Researcher: The target is a HutD family protein from an unclassified Lysobacter, possibly just one domain of it: MQVDQHIIRFAAIHPQAWKNGAGTTREIAREGECDAWQWRISIADVVAEAPFSSFPGVDRILVLLEGEGIALTFEDGQRMDVLPPFGSARFAGEAALVGTPVSGATRDFNLMWQRSQVSASLEVRPLVGSMVVFKAAEETWMVHVLEGTMRLPDSEEDLSRGDTLTLRGNARTKVRLEGAGTALLIRLRPLDESAS

The starting design is a 77-residue minibinder: DDDDEFYMDLDELLNFTVYEIGDPLFYLDENGNIYRVYDDNDDYWRARRVDLDDDSDFDDEVLEFLRELAEAYERLR

Predicted starting complex, target first:
């Protein structure tokens, strides 16, 4: 089998507190190690206004999972409001910004990737009964359950709110999901370093 | 019949999420349009827009599924 299927249970991820005390982060998954990761996904709980860490060469998408919203205020004065349900913002990881929860704490999903090494996409999609996702051979595909429950009929595994399925490996595959709810669908493909 | 058709080549298909009820597959675009997807070629698939108000090509169970899908997506966008 050329495809590596893995389910990461939200309940099994322990949060790590931020140095400034304004939040916590649960890392769900990454590709790579130490200072050389290509992409990572995480969930942050933000309880107070705080600066975000800078990540040179990285692009980010932030999705609101819980809470009434979070405002991102950039050093140049630009502002992005990330609002329910499941609003998102894409921005450069090296940007200096402050995140401010609106009317209470938020829980936020973060996708980060090295823009020169990875092509990334993220979609919020409803699940009504059944959907089929096609994974390209070099692609890493992931689904994160936002609402409801989902089932992988071929392997008879269930996914609950907060759980993440990852498919890695160098094979095309077809994935069927059944259930009802809302999902984040994420695709990460290595960039071909063709220079032209 | 709906005259709007387009093709999804293999590269486009590999970026798609499609919905299934029974045999037919459906693609939902970012504007909330639903397309029936036909797998009649090894290299690409055809897609034809579905008109939920006029289309009698589907039985009631399929139409209800497609209406639920469109409504669910409208709440998210």
């Amino acid at each position: 089998m050329q495809v590596d299927q893995h389910i990461i249970r939200f309940a099994a991820i322990h949060p790590q507190a931020w140095k400034n005390g304004a939040g916590t982060t649960r890392e769900i998954a990454r590709e790579g190690e130490c200072d050389a990761w290509q992409w990572r996904i995480s969930i942050a709980d933000v309880v107070a206004e705080a600066p975000f860490s800078s990540f040179p060469g990285v692009d980010r998408i932030l999705v609101l999972l819980e809470g009434e919203g979070i405002a991102l205020t950039f050093e140049d004065g630009q502002r992005m409001d990330v609002l329910p349900p499941f609003g998102s913002a894409r921005f450069a990881g090296e940007a200096a910004l402050v995140g401010t929860p609106v009317s209470g704490a938020t829980r936020d999903f973060n996708l980060m990737w090295q823009r020169s090494q990875v092509s990334a996409s993220l979609e919020v999609r409803p699940l009504v009964g059944s959907m089929v996702v096609f994974k390209a051979a070099e692609e890493t595909w992931m689904v994160h359950v936002l609402e409801g429950t989902m089932r992988l009929p071929d392997s008879e595994e269930d996914l609950s709110r907060g759980d993440t399925l990852t498919l890695r490996g160098n094979a095309r595959t077809k994935v069927r999901l059944e259930g009802a709810g809302t999902a984040l669908l994420i695709r990460l493909r290595p960039l071909d370093e063709s220079a032209s | 019949d709906d005259d709007d058709e387009f093709y999804m080549d293999l590269d486009e298909l590999l970026n798609f999420t499609v919905y299934e009820i029974g045999d037919p597959l459906f693609y939902l675009d970012e504007n909330g349009n639903i397309y029936r997807v036909y797998d009649d070629n090894d290299d690409y698939w055809r897609a034809r827009r579905v008109d939920l108000d006029d289309d009698s090509d589907f039985d009631d169970e399929v139409l209800e599924f497609l209406r639920e899908l469109a409504e669910a997506y409208e709440r998210l966008r």

How does it sit?

Modeller: Every structure here is computed, and every verdict on binding comes from a predicted interface score, not a measurement. The binder's second strand pairs with the target, Val18 making backbone hydrogen bonds with target Val132 and Glu20 with target Ser130. Binder Leu13, Leu14 and Trp45 rest against target Phe134, while the binder's helix covers target Pro126 and Val128. Throughout, residues numbered above 77 are the target's and the rest are the binder's.

Researcher: The first candidate carries p.Tyr19Asp, p.Glu20Gln and p.Leu76Gln. How does it fare?

Modeller: It underperforms the start by a wide margin in silico, with no reliable pose. Tyr19 had hydrogen-bonded to the Pro126 backbone and lain against Met131, Glu20 had a salt bridge with Arg176, and Leu76 covered a patch including Phe86 and Val124. The swaps plausibly undermine all of these.

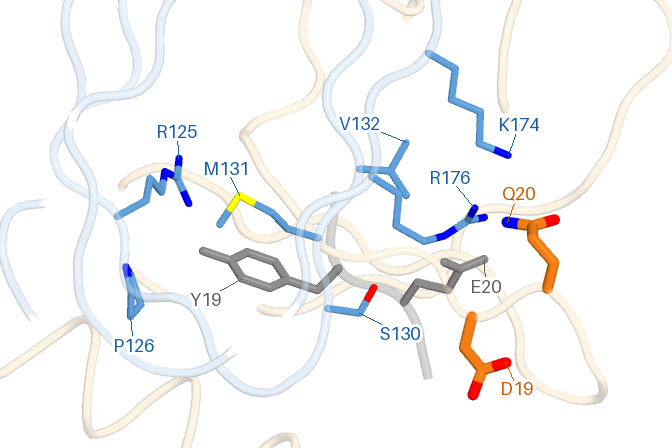
Swaps p.Glu20Gln and p.Tyr19Asp overlaid on the earlier pose near Pro126, Met131 and Arg176, with old side chains gray, new ones orange and target residues blue. Only one of the repeated predictions is pictured each time, with dashes for its possible hydrogen bonds; the discussion ignores those that don't recur across predictions.

Researcher: What about p.Leu14Ser, p.Phe65Thr and p.Glu68Ile?

Modeller: That candidate is superior by the score and becomes the running best. Loop residue Ser14 keeps leucine's contact with Ala136 and backbone bond to Arg187, but leaves Phe134 and Arg172. Helix positions 65 and 68 largely withdraw from Val128, while Leu69 settles onto it and Pro126. The helix may seat better, though no swap is isolated.

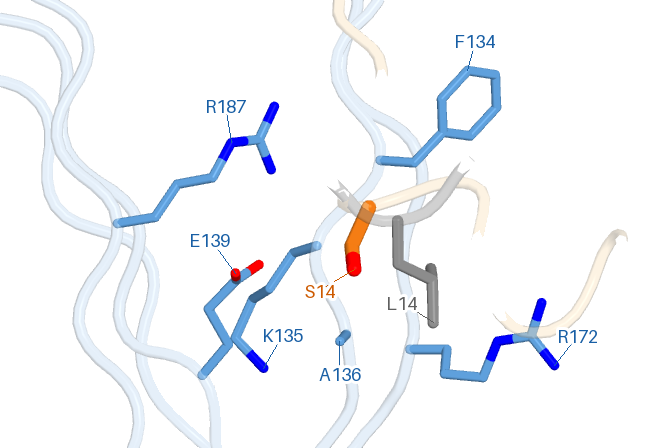
Swap p.Leu14Ser near Phe134, Ala136 and Arg187.

Researcher: Building on that, p.Leu10Arg and p.Phe16Tyr?

Modeller: They underperform in silico. Tyr16 gains a backbone bond to Arg187, but loop position 10 loses its backbone bond to Arg172, and Leu28 lets go of Arg125. Those losses may outweigh the gain.

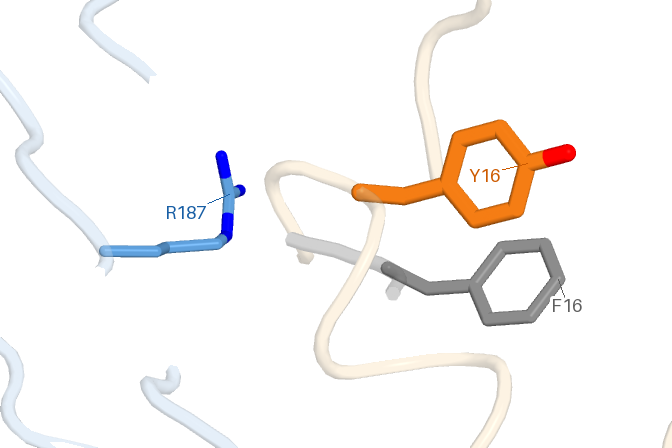
Swap p.Phe16Tyr beside Arg187.

Researcher: And p.Phe16Met, p.Tyr19Ile and p.Leu28Phe?

Modeller: Far inferior by the score, and the binder cannot be placed with confidence. Phe16 had only grazed the target, so likelier causes are removing Tyr19's hydroxyl or adding bulk on the third strand, where Leu28 met Arg125.

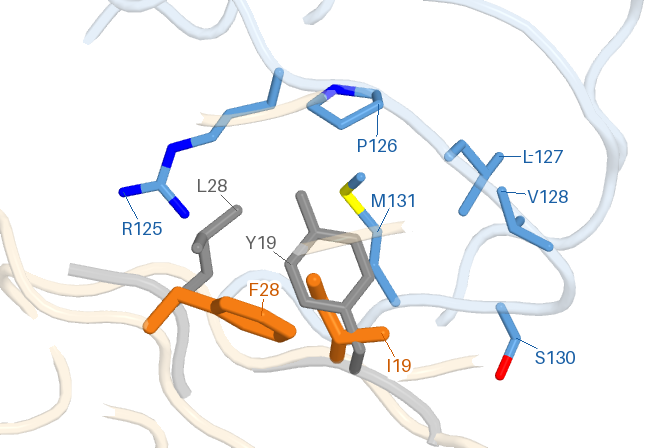
Swaps p.Tyr19Ile and p.Leu28Phe near Arg125, Pro126 and Met131.

Researcher: How do p.Ser14Val and p.Glu20His compare?

Modeller: In silico they underperform heavily. Val14 keeps serine's contacts. His20 retains the backbone pairing with Ser130 but, lacking a negative charge, loses the salt bridge to Arg176. That is the more visible suspect, although Asn15 also loses its hydrogen bond to Arg189.

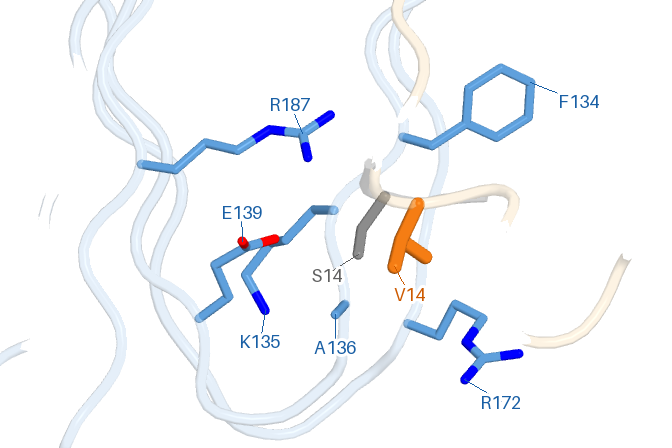
Swap p.Ser14Val near Ala136 and Arg187.

Researcher: Suppose p.Leu10Arg comes with p.Leu69Glu?

Modeller: The candidate is inferior by the score. Arg10 now sits near Arg172, positive beside positive. Glu69 still touches Val128 but leaves Pro126, and a carboxylate probably suits that nonpolar surface less than leucine does.

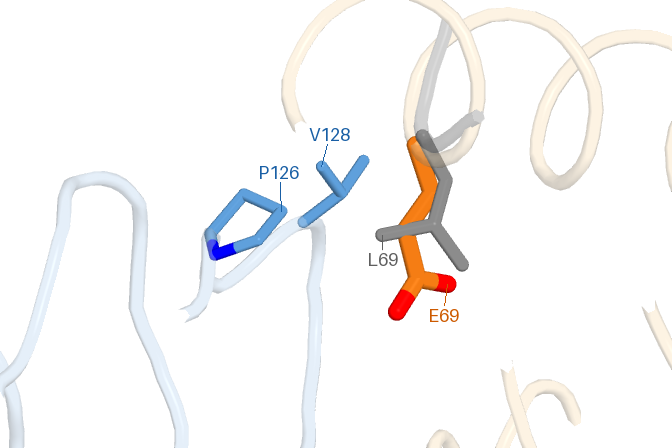
Swap p.Leu69Glu beside Pro126 and Val128.

Researcher: Next, p.Leu13Val, p.Glu20Leu and p.Arg48Tyr?

Modeller: This set underperforms in silico. Val13 still meets Phe134, and position 48 has no lasting target contact either way. Leu20 leans against Arg176 without pairing with its charge, which seems a poor trade.

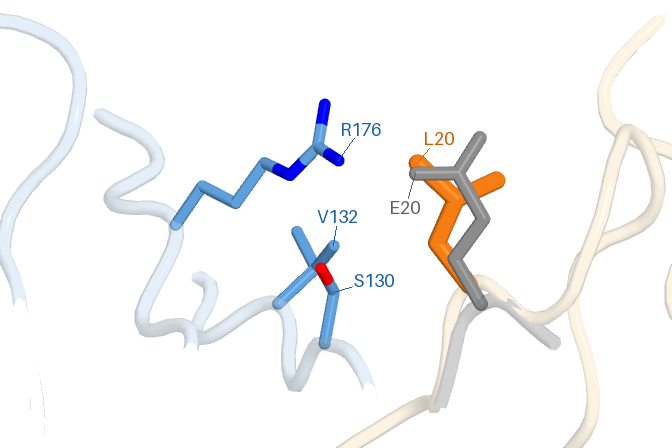
Swap p.Glu20Leu near Ser130 and Arg176.

Researcher: What happens with p.Ser14Asn, p.Leu69Gln and p.Ala72Pro?

Modeller: The result is greatly inferior by the score, with no dependable pose. Leu69 and Ala72 had both rested on Pro126. Glutamine makes that face more polar, and proline, lacking a backbone NH, may distort the helix. Asn14's share is unknown.

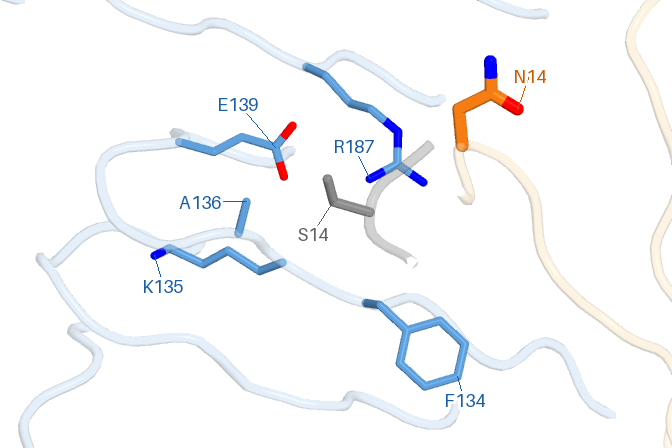
Swap p.Ser14Asn overlaid on the earlier pose near Ala136 and Arg187.

Researcher: And p.Asp11Asn, p.Glu20Ile and p.Leu28Glu?

Modeller: These underperform severely in silico, leaving the pose uncertain. Asp11 had paired with Arg172 and Glu20 with Arg176, and neutral replacements cannot form salt bridges. Any attraction between Glu28 and Arg125 apparently fails to compensate.

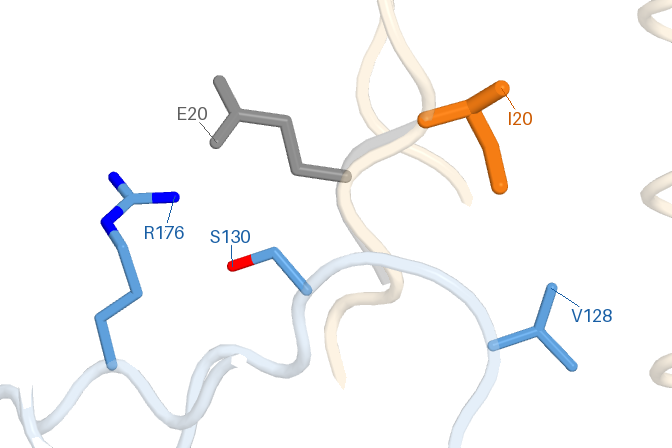
Swap p.Glu20Ile overlaid on the earlier pose near Ser130 and Arg176.

Researcher: What of p.Ile21Thr, p.Leu28Met and p.Glu30Asn?

Modeller: By the score, they are inferior. Met28 keeps leucine's hold on Arg125 and adds Pro126, while Asn30 gains a hydrogen bond to Arg125. Position 21 loses a faint touch on Val128, and Asn15 its bond to Arg189. The contacts don't clearly explain the decline.

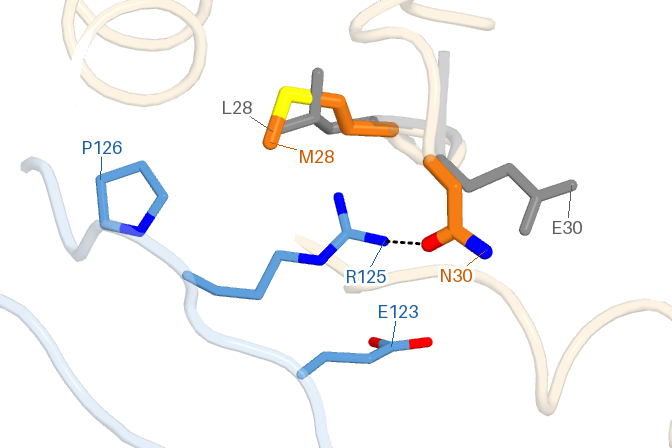
Swaps p.Leu28Met and p.Glu30Asn near Glu123, Arg125 and Pro126.

Researcher: Then p.Asn15Asp, p.Thr17Asn and p.Ala72Lys?

Modeller: The candidate underperforms in silico. Asn17 keeps threonine's contacts with Met131 and Leu185, and Lys72 extends from Pro126 to Val128. Asp15 trades the Arg189 bond for a salt bridge with Arg125, but lands beside negatively charged Glu123. That repulsion, or Leu13 slipping off Phe134, could be the cost.

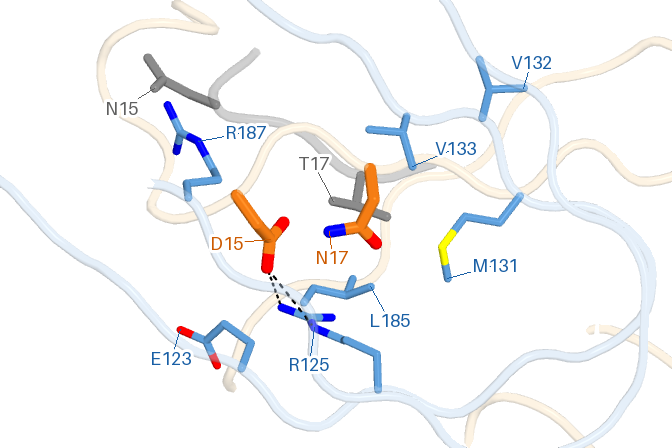
Swaps p.Thr17Asn and p.Asn15Asp near Glu123, Arg125 and Met131.

Researcher: How about p.Leu28Ile and p.Glu30Ala?

Modeller: That pair is much inferior by the score. Neither position stays in steady contact with the target. Glu30 had only brushed Arg125, whereas Leu28 both lay against it and held it through a backbone bond. Isoleucine branches nearer the backbone and may fit less well.

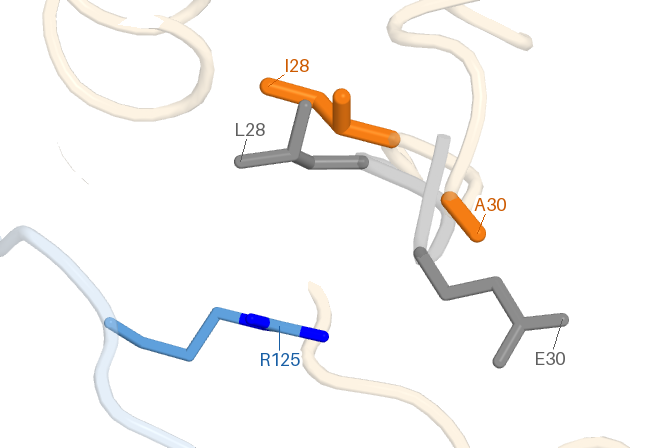
Swaps p.Leu28Ile and p.Glu30Ala beside Arg125.

Researcher: And p.Tyr19Leu with p.Leu28Glu?

Modeller: Together they underperform sharply in silico, and no convincing pose emerges. Leucine cannot supply Tyr19's hydrogen bond to Pro126, and glutamate replaces the nonpolar side chain that lay along Arg125. Either could be responsible.

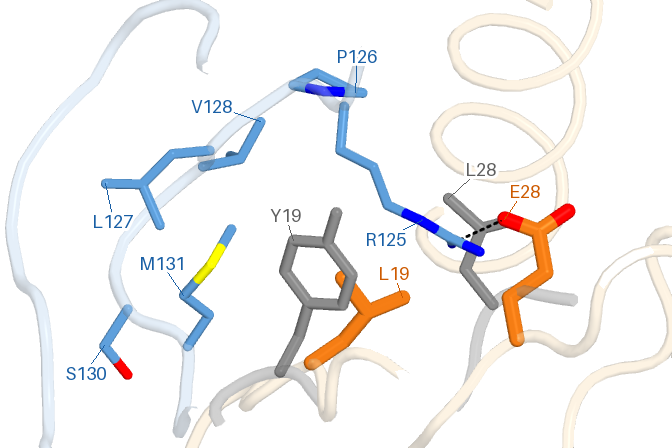
Swaps p.Tyr19Leu and p.Leu28Glu near Arg125, Pro126 and Met131.

Researcher: What do p.Thr17Ser, p.Glu30Met and p.Leu76Ile do?

Modeller: They are about level by the score, and the running best stays. Ser17 exchanges Leu185 for Val133, and Met30 just grazes Glu123. Ile76 keeps Val124 and Arg125 but loses Phe86, Pro126 and Thr182. New hydrogen bonds from Ser14 to Ser121 and Glu123 may offset that.

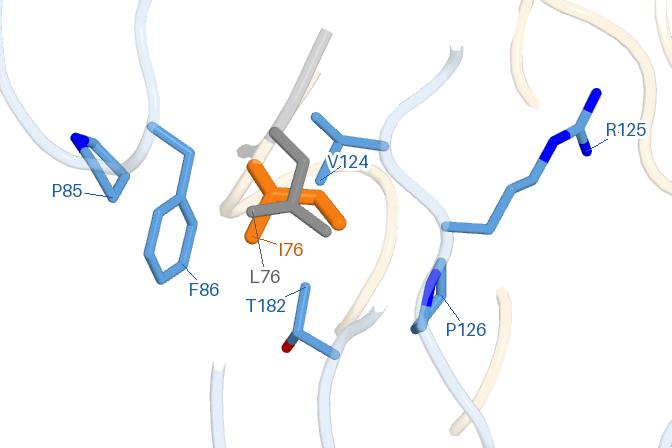
Swap p.Leu76Ile near Phe86, Val124 and Arg125.

Researcher: Now p.Leu10Thr and p.Glu20Phe?

Modeller: In silico, this candidate underperforms. Thr10 touches Arg172 without the former backbone bond. Phe20 stays paired with Ser130 and rests on Arg176, but a ring seems no substitute for the salt bridge.

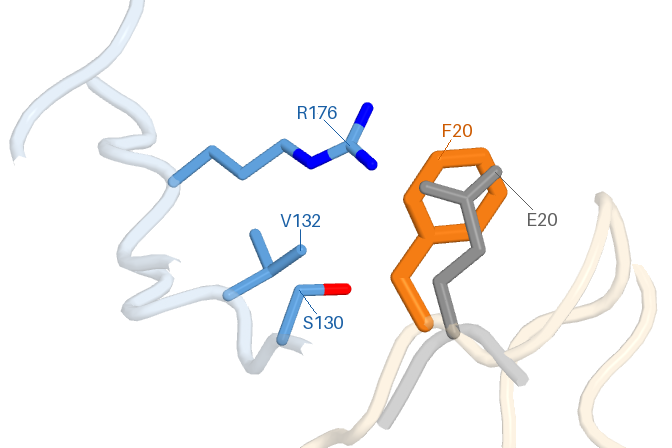
Swap p.Glu20Phe near Ser130 and Arg176.

Researcher: And p.Phe16Leu, p.Tyr19Ser and p.Glu20Ser?

Modeller: They are far inferior by the score. Leu16 is as peripheral as phenylalanine was. Ser19 has a hydroxyl but seems too short, losing the Pro126 bond and only skimming Met131. Ser20 hydrogen-bonds to Arg176 without a charge, and residues 13 to 15 lose contacts too.

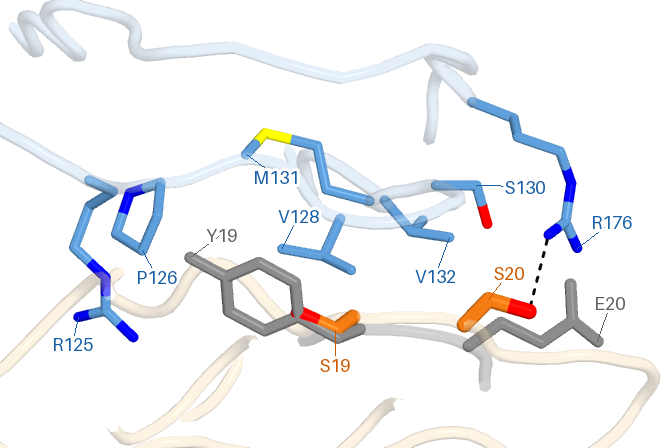
Swaps p.Glu20Ser and p.Tyr19Ser near Pro126, Met131 and Arg176.

Researcher: What about p.Val37Ile and p.Ala72Arg?

Modeller: This candidate outperforms the running best in silico and takes its place. Alanine touched only Pro126, whereas Arg72 also covers Val128 and hydrogen-bonds to the Leu127 backbone, a bond Lys72 did not make. Position 37, on the fourth strand, has no steady target contact either way, so arginine is the likelier contributor, though it is not isolated.

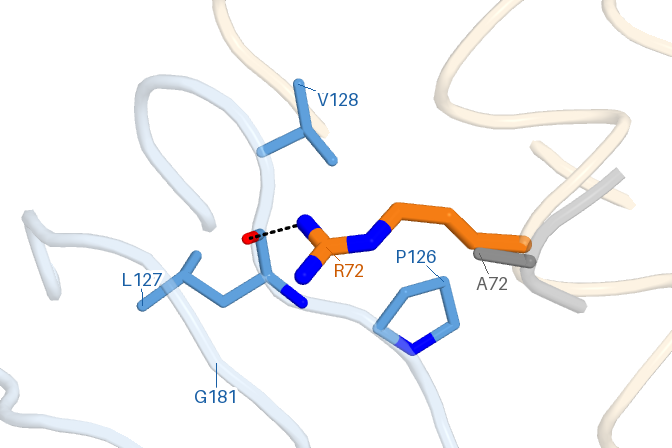
Swap p.Ala72Arg near Pro126, Leu127 and Val128.

Researcher: From there, p.Asp11Gly, p.Leu13Ile and p.Leu69Ile?

Modeller: The result is inferior by the score. Gly11 gives up the Arg172 salt bridge, Ile13 scarcely reaches Phe134, and Ile69 keeps Val128 but loses Pro126. Leucine's shape may suit both nonpolar sites better, although the lost charge could also explain the drop.

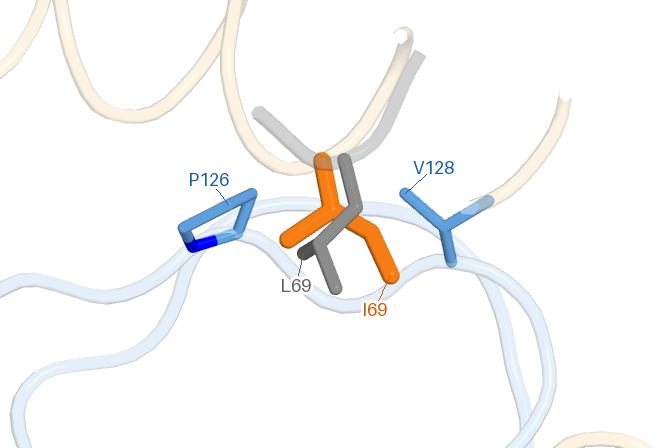
Swap p.Leu69Ile beside Pro126 and Val128.

Researcher: Which design is best overall?

Modeller: The one carrying p.Leu14Ser, p.Val37Ile, p.Phe65Thr, p.Glu68Ile and p.Ala72Arg. It far outperforms the start in silico, with a confidently predicted interface: DDDDEFYMDLDELSNFTVYEIGDPLFYLDENGNIYRIYDDNDDYWRARRVDLDDDSDFDDEVLETLRILAERYERLR

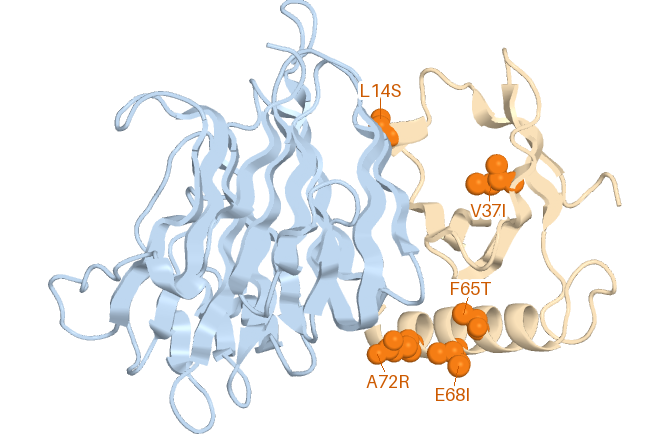
The final complex, target pale blue and binder pale orange, with side chains that differ from the start as orange spheres.

Researcher: So what does this target want from a binder?

Modeller: The swaps came in groups, so lessons about single positions are inferences. The predictions favor a strand paired with target Ser130 and Val132, carrying tyrosine at 19 to reach the Pro126 backbone and glutamate at 20 to meet Arg176. Every candidate that changes either one underperforms in silico.

In the loop, they favor Asp11 opposite Arg172, Leu13 on Phe134, and small or neutral polar residues, Ser14 and Asn15, near Arg187 and Arg189. Leu28 holds Arg125. On the helix, Leu69, Tyr73 and Leu76 cover the surface around Pro126, and Arg72 adds a long side chain whose tip bonds to the Leu127 backbone.

The predictions argue against removing the acids at 11 and 20, putting like charges beside Arg172 or Glu123, replacing Leu28, making position 69 polar, and placing proline in the helix.